The target is putative acyl-coenzyme A thioesterase 13-like, from Stichopus japonicus.

Target sequence: MLKLISVHPSKACYEFEIRQEFLTPYSQVQSGLLITVIDAVTFGAASTLFGAEVHGVSLEMSVKRLKDLPVGQKIYITAQATRASPKFFDCSAEFKDEDGILLARGDQMVYLLPPISSQTTKGTSGSILPSKL

Starting minibinder sequence: SPDYLTMEIGGKTFKLRVKNQSEEEAKDKLKKKVEKAFKNSKDEEDRAEAKLALRAFLGILRIIYYRLNQ

Modelled complex:
Amino acid sequence: MLKLISVHPSKACYEFEIRQEFLTPYSQVQSGLLITVIDAVTFGAASTLFGAEVHGVSLEMSVKRLKDLPVGQKIYITAQATRASPKFFDCSAEFKDEDGILLARGDQMVYLLPPISSQTTKGTSGSILPSKL
Amino acid sequence: SPDYLTMEIGGKTFKLRVKNQSEEEAKDKLKKKVEKAFKNSKDEEDRAEAKLALRAFLGILRIIYYRLNQ
Repeated sequence: MLKLISVHPSKACYEFEIRQEFLTPYSQVQSGLLITVIDAVTFGAASTLFGAEVHGVSLEMSVKRLKDLPVGQKIYITAQATRASPKFFDCSAEFKDEDGILLARGDQMVYLLPPISSQTTKGTSGSILPSKL
Repeated sequence: SPDYLTMEIGGKTFKLRVKNQSEEEAKDKLKKKVEKAFKNSKDEEDRAEAKLALRAFLGILRIIYYRLNQ
């Protein structure tokens, strides 16, 4: 369902297609799906910087719906994360159609928590930082 | 579909079952599949890109599982 178009530290671009089963009875994308995708791809972007075990508490999420998301057409999602401070990062996801028209945008601010592996000692050689994916 | 997540990295397609599979199992399978697909690549840039892509999709998987369990 998600096709990675490009990836760089802090930034990833995906191709995505809305299926009919994702719609409400009023033929609009379910809010839960949109929020889930925004959350997922923004944490994906953060993971390219902080490693796969990055996690945190979402302090704020906003969603701006500008146009309907088309069923059966390709949508392009650009997700980006920026370190706002030692304890926070900002991240965003922009959803565009094939012509580059902005359809939706999500933003969130995340309070960083210690990696799960550093919270549970598993006999590693003392490494706290995720050195692998 | 919540049954599968399909992803494409460097022109290679990976399909990962989410239904009836723990987050830890899914992450491990994805890591192994991506590593196997790119371990013999002679282009260091392709291997580096695959590592970043893997990180991105592991983060995506974590959130998908978190959201499905709410």

Every structure and every verdict on binding here comes from computational prediction, not from measurement.

The first trial puts valine in place of Ala56, which sits on the binder's second helix against the target's Gly44. Carrying this substitution, the binder is predicted to attach less firmly. Valine also reaches the target's Leu4 and Tyr14, but the binder shifts, and its Phe57 and Ile60 lose their respective contacts with target Tyr14 and Val41. A branched side chain probably wedges the helix out of position. The starting sequence remains the working design.

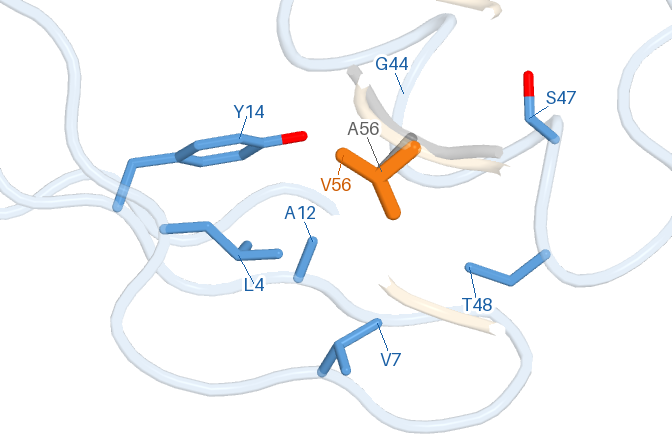
Valine (orange) in place of Ala56 (gray), with target residues including Leu4, Tyr14 and Gly44 in blue. Each close-up shows one of several predicted models, with close polar atoms joined by dashes; the text goes by what most predictions agree on, which may be fewer bonds.

The second trial combines alanine in place of Lys33, isoleucine in place of Phe57 and methionine in place of Leu58. Lys33 has no lasting contact, whereas Phe57 rests on the target's Leu4 and Tyr14, and Leu58 on its Ala52. The mutant's predicted binding is diminished. Ile57 keeps only target Leu4, and Met58 finds no stable partner. Lost hydrophobic packing is a plausible cause, though the substitutions cannot be judged separately.

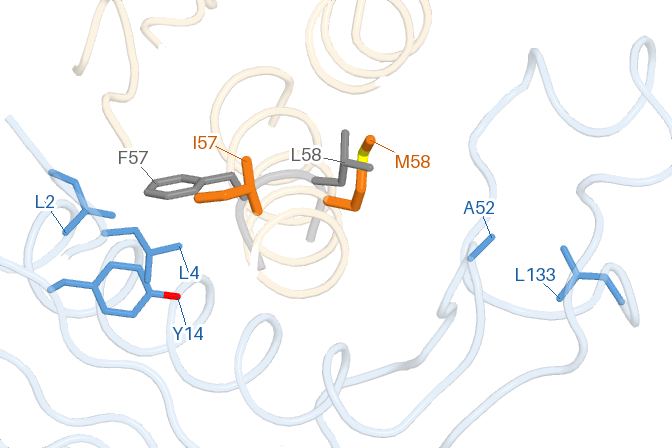
Isoleucine in place of Phe57 and methionine in place of Leu58, near target Leu4, Tyr14 and Ala52.

Next come serine in place of Glu8, alanine in place of Gly59 and alanine in place of Arg67. Glu8, on the binder's first strand, touches target Lys3 and pairs backbone to backbone with target Leu4. Gly59 grazes the target helix, and Arg67 forms a salt bridge with its Asp39. When these are introduced, the modelled complex is far weaker. No reliable binding position emerges, so the missing salt bridge is only one candidate explanation.

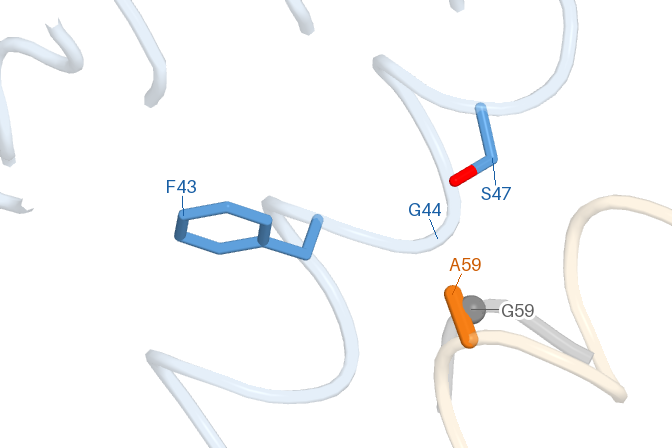
Alanine in place of Gly59, facing target Phe43, Gly44 and Ser47.

The fourth trial has aspartate in place of Glu49, glutamine in place of Leu52 and phenylalanine in place of Leu58. Glu49 skims target Val7, Leu52 nestles among target Val7, His8, Pro9 and Thr48, and Leu58 meets target Ala52. In this model, the changes appear to leave the binder much worse at binding. Its placement becomes uncertain. A polar amide may suit the patch around Leu52 poorly, but the other substitutions could contribute.

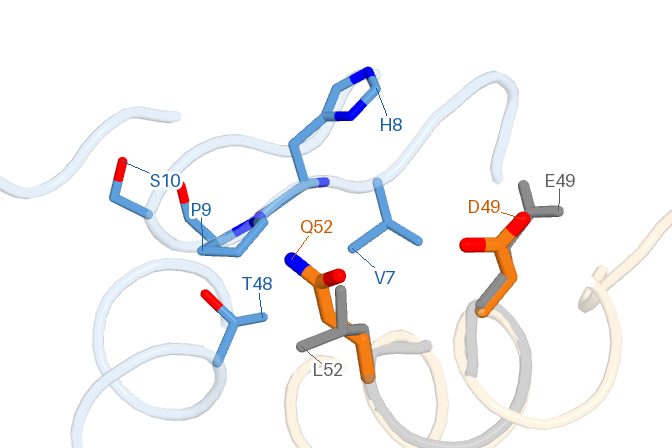
Glutamine in place of Leu52 and aspartate in place of Glu49, overlaid on the earlier pose near target Val7, Pro9 and Thr48.

The fifth trial brings glutamine in place of Gly59, leucine in place of Ile64 and histidine in place of Arg67. Gly59 and Ile64 only brush the target helix, while Arg67 lies against its Thr36 and Asp39. Carrying these, the binder is expected to attach more firmly. The pose adjusts, and Gln59 spreads over target Phe43, Gly44, Ser47 and Val54, hydrogen bonding to the Val54 backbone. His67 hydrogen bonds to target Asp39, and Leu64 stays peripheral. Filling the space above a glycine while satisfying a backbone polar group is an attractive explanation, although glutamine is not tested alone. This becomes the working design.

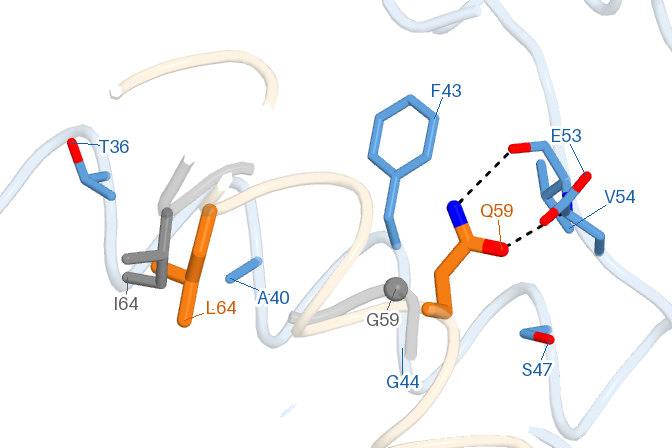
Glutamine in place of Gly59 and leucine in place of Ile64, with target Thr36, Phe43, Ser47 and Val54.

Onto that design go phenylalanine in place of Leu52, leucine in place of Ile60 and lysine in place of Arg62. Leu52 occupies the patch by target Val7, Ile60 contacts target Tyr14 and Ala40, and Arg62 hydrogen bonds to target Val54, His55 and Leu133. Computed binding for this mutant is greatly diminished, and there is no trustworthy pose to inspect. The swaps preserve hydrophobicity or charge, which suggests that shape or hydrogen bonding geometry matters somewhere among them.

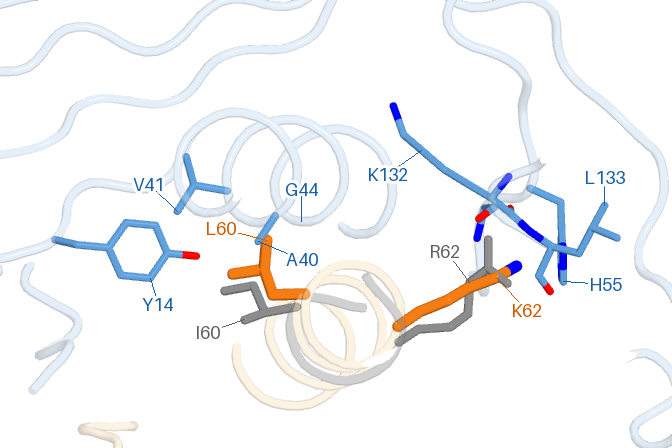
Lysine in place of Arg62 and leucine in place of Ile60, overlaid on the earlier pose near target Tyr14, Ala40 and His55.

The seventh trial is simply valine in place of Ile60, the residue spanning target Tyr14 and Ala40. When it is introduced, the predicted complex is weaker. Val60 holds Ala40 but falls short of Tyr14, and new contacts from the binder's Thr6 and Met7 do not compensate. Isoleucine's extra carbon seems to complete the packing here.

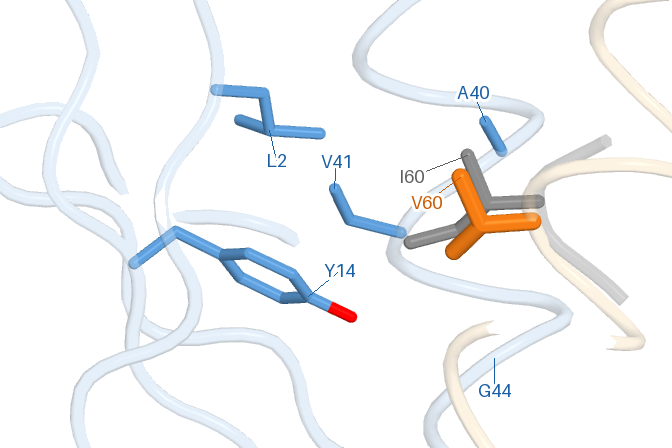
Valine in place of Ile60, near target Tyr14, Ala40 and Val41.

The eighth puts arginine in place of Leu64, which makes only glancing contact with target Thr36. In this model, the binder appears far worse at binding, and it cannot be placed with confidence. So light an original contact does not explain the drop, though a long, charged side chain may be hard to accommodate at this edge.

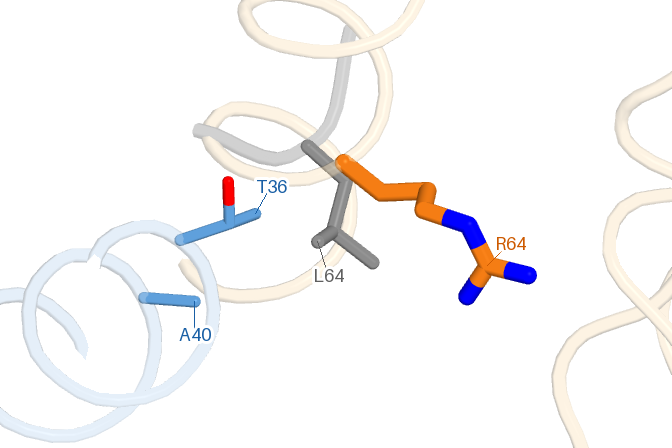
Arginine in place of Leu64, overlaid on the earlier pose beside target Thr36 and Ala40.

The ninth trial uses valine in place of Thr6, serine in place of Ala53 and valine in place of Ile63. Thr6 touches target Met1, Ala53 skims target Leu4 and Val7, and Ile63 covers target Asp39, Ala40, Phe43 and Lys132. With these, the binder is predicted to attach much less firmly. Locally, only the Lys132 contact goes, but binder Phe57 also leaves target Tyr14, Arg62 loses its bond to target Val54, and binder Glu23 approaches the like-charged target Glu53. The cost may be spread across these small disturbances.

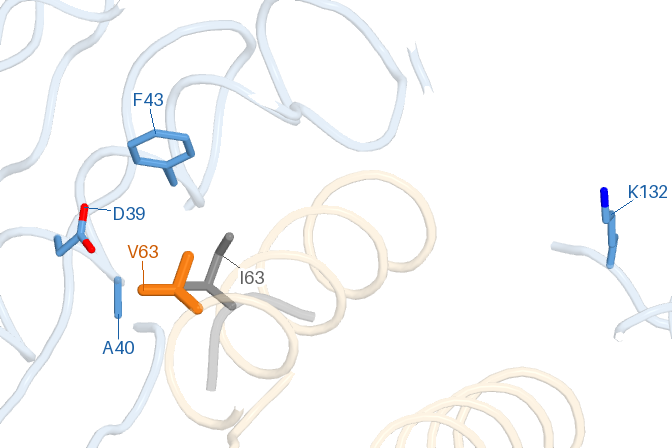
Valine in place of Ile63, with target Asp39, Ala40, Phe43 and Lys132.

The tenth trial places phenylalanine in place of Leu5, a first-strand residue with no persistent target contact. The mutant's predicted binding is enhanced. Phe5 does not settle against the target either, but binder Glu8 gains a backbone hydrogen bond to target Leu2 and gives up a salt bridge with target Lys3. Direct contacts do not account for the gain; the ring may help position the strand. Phe5 joins the working design.

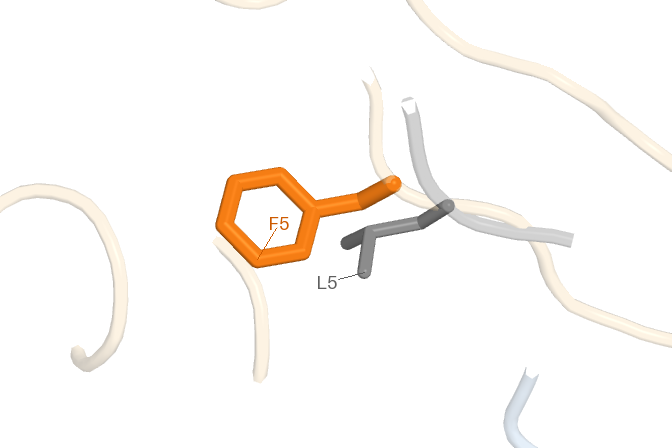
Phenylalanine in place of Leu5, with no target residue near enough to show.

Then come histidine in place of Tyr4, glutamate in place of Thr6 and valine in place of Ala56. Tyr4 has no regular partner, Thr6 meets target Met1 and Leu2, and Ala56 now lightly brushes target Tyr14, Gly44 and Thr48. When these are introduced, the computed complex is much weaker. The binder shifts, with His4 bonding to target Leu2 and Arg19, Glu6 to target Leu2 and Leu4, and Val56 pressing on target Leu4, Val7 and Gly44. Meanwhile, binder Glu8 loses target Leu2 and Lys3. The strand pairing appears to slip, so the new contacts come at the expense of existing ones.

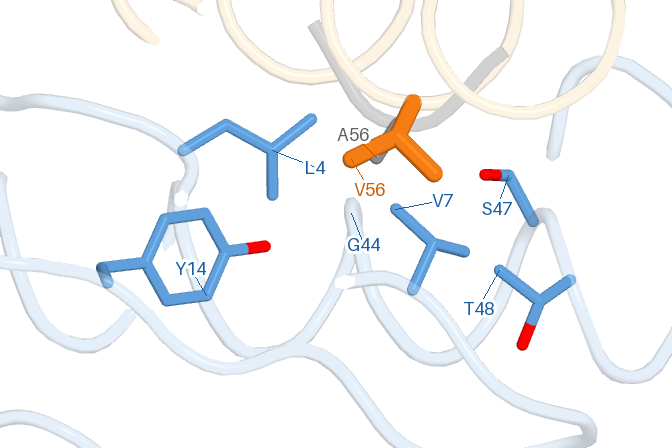
Valine in place of Ala56, among target Leu4, Val7, Tyr14 and Gly44.

The twelfth trial has isoleucine in place of Thr6, phenylalanine in place of Leu52 and tyrosine in place of Arg55. Thr6 pairs with target Leu2, Leu52 fills the patch around target His8, and Arg55 touches target Ala52 and hydrogen bonds to target Ser47. In this model, the set appears to leave the binder far worse at binding. Ile6 preserves the pairing, Phe52 loses His8, and Tyr55 bonds to the target's Gly51 backbone while holding Ser47 through its own backbone. The rigid rings may fit poorly, but such modest contact changes hardly explain the size of the loss.

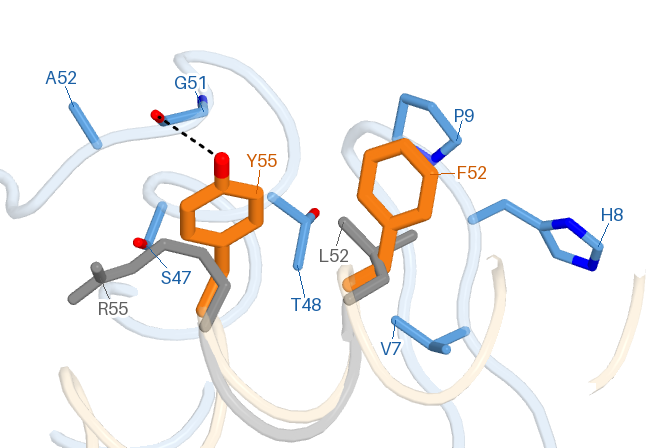
Tyrosine in place of Arg55 and phenylalanine in place of Leu52, near target His8, Ser47 and Gly51.

The thirteenth combines proline in place of Met7, phenylalanine in place of Gln59 and tyrosine in place of Ile60. Met7 grazes target Met1 and Leu2, Gln59 bonds to target Val54, and Ile60 sits on target Tyr14 and Ala40. Carrying these, the binder is expected to attach far less firmly. No dependable pose results. Proline lacks the amide hydrogen used in strand pairing, and the aromatic rings could crowd the helix interface, so several causes are plausible.

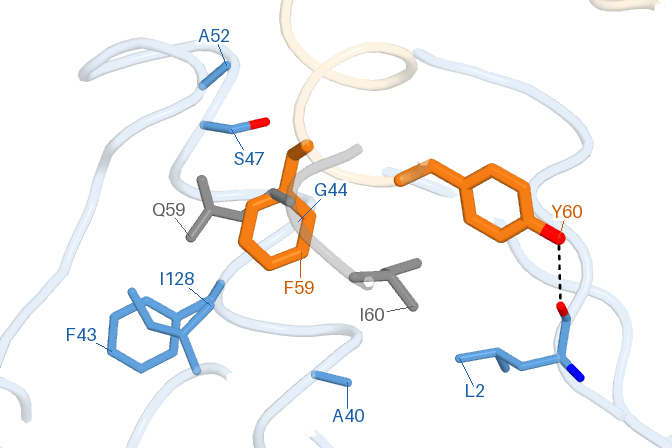
Phenylalanine in place of Gln59 and tyrosine in place of Ile60, with target Ala40, Phe43, Gly44 and Ser47.

The fourteenth trial puts serine in place of Arg62, which now forms a salt bridge with target Glu53 and a hydrogen bond with target His55. Modelled binding of the mutant is diminished. Ser62 still hydrogen bonds to Glu53, but the charge pairing and the His55 bond are gone. This target loop probably rewards arginine's reach and its broad, charged tip.

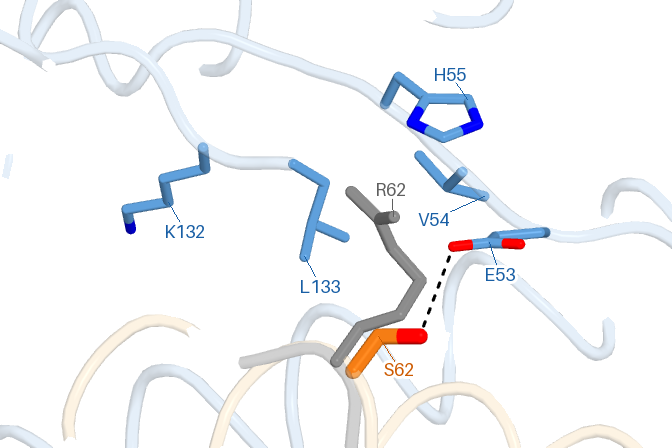
Serine in place of Arg62, beside target Glu53, Val54 and His55.

The fifteenth returns to valine in place of Ile60, now alongside Phe5, with the isoleucine still touching target Tyr14 and Ala40. When valine is introduced here, the predicted complex is far weaker. It again loses Tyr14, and the binder's Glu8 and Phe57 both let go of target Leu2. The shorter side chain may loosen the neighbouring strand contacts as well as its own.

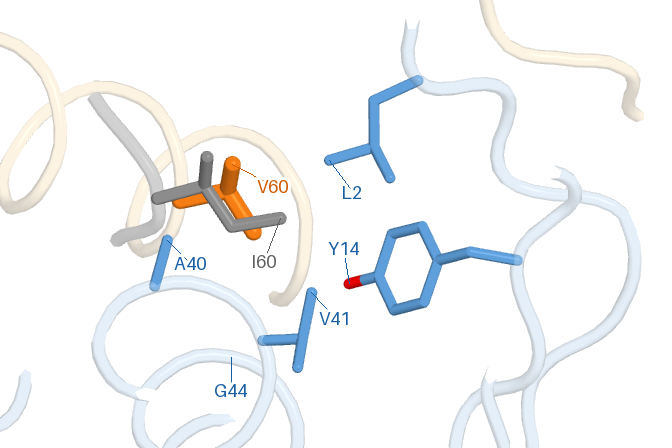
Valine in place of Ile60, with target Leu2, Tyr14 and Ala40.

The sixteenth trial puts valine in place of each of Glu8, Ala56 and Ile63. Glu8 pairs with the backbone of target Leu2 and Leu4, Ala56 lies just off target Gly44, and Ile63 covers target Asp39, Ala40 and Phe43. In this model, the binder appears much worse at binding. Val63 retains its partners, but Val8 loses the backbone bonds. Val56 presses into target Leu4, Val7 and Tyr14, while binder Leu52 and Phe57 shed contacts, consistent with crowding at position 56.

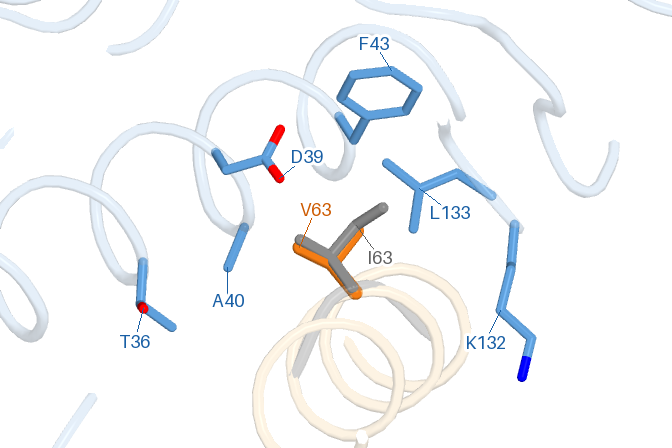
Valine in place of Ile63, facing target Asp39, Ala40 and Phe43.

A related trial puts valine in place of each of Glu8, Ile60 and Ile63, combining the same strand and helix sites with the contact on target Tyr14 and Ala40. With these, the binder is predicted to attach much less firmly. Val60 and Val63 keep their partners, but Val8 and binder Phe57 lose target Leu2, and the strand contacts rearrange. Smaller side chains may touch the same residues less snugly, although the contacts single out no cause.

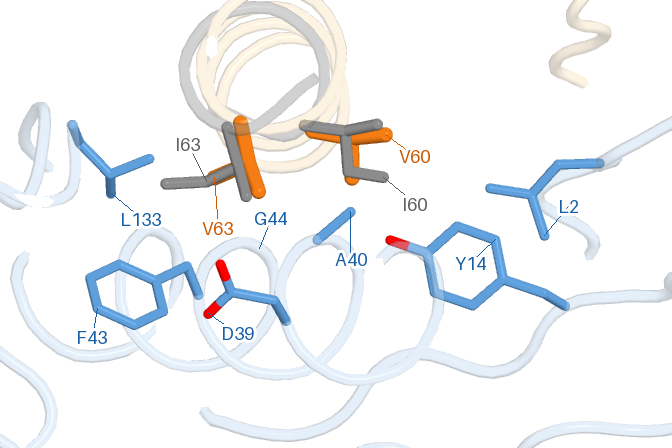
Valine in place of both Ile63 and Ile60, near target Tyr14, Asp39, Ala40 and Phe43.

The eighteenth trial tests valine in place of Ala56 alone, where the working design's alanine just skims target Tyr14, Gly44 and Thr48. The mutant's computed binding is greatly diminished. Val56 engages target Leu4, Val7, Tyr14 and Gly44, but binder Leu52 loses target His8 and Pro9, and Glu8 loses its backbone bond to target Leu4. As before, added bulk here seems to prop the surrounding interface open.

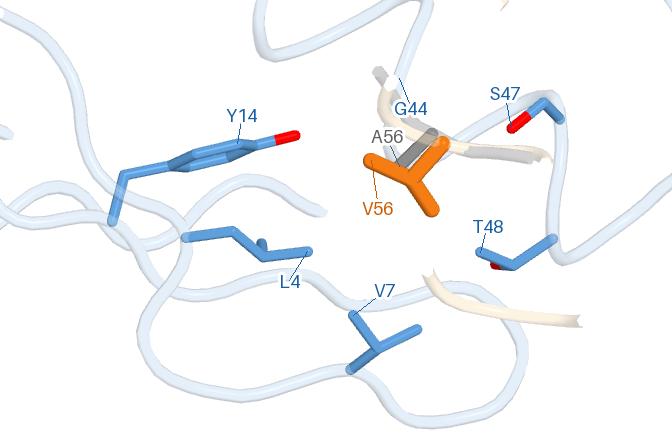
Valine in place of Ala56, surrounded by target Leu4, Val7, Tyr14, Gly44 and Thr48.

The best design overall is the one from the tenth trial, carrying Phe5, Gln59, Leu64 and His67. It is predicted to bind far better than the start, and its interface is modelled with confidence.

Final sequence: SPDYFTMEIGGKTFKLRVKNQSEEEAKDKLKKKVEKAFKNSKDEEDRAEAKLALRAFLQILRILYYHLNQ

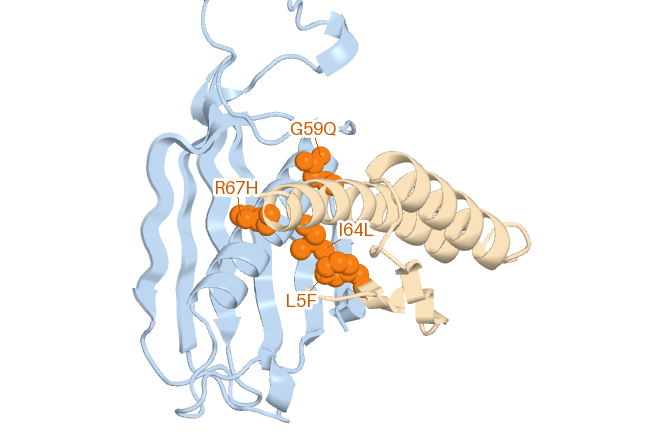
The whole final complex, with the target pale blue, the binder pale orange and the side chains that differ from the start as orange spheres.

For this target, the predictions favor a binder that pairs a strand with the target's Leu2 to Leu4 and lays a helix closely across its Thr36 to Thr48. Binder positions 6 and 8 supply the backbone pairing, and phenylalanine at 5 seems to help indirectly. On the helix, single substitutions give the clearest guidance: a small alanine at 56 opposite target Gly44, a full-length isoleucine at 60 against target Tyr14 and Ala40, a long, positive arginine at 62 for target Glu53 and His55, and leucine rather than arginine at 64.

Grouped substitutions support the rest more tentatively. The favored design keeps hydrophobic Leu52, Phe57 and Ile63, and uses polar Arg55, Gln59 and His67 to hydrogen bond with the target's Ser47, Val54 backbone and Asp39, respectively. The predictions argue against valine's bulk at 56, shortened isoleucines on the helix and disturbed strand pairing, and less certainly against aromatic rings at 52, 55, 59 and 60. New contacts alone are a poor guide, since several variants gain them while giving up others and are predicted to bind more weakly.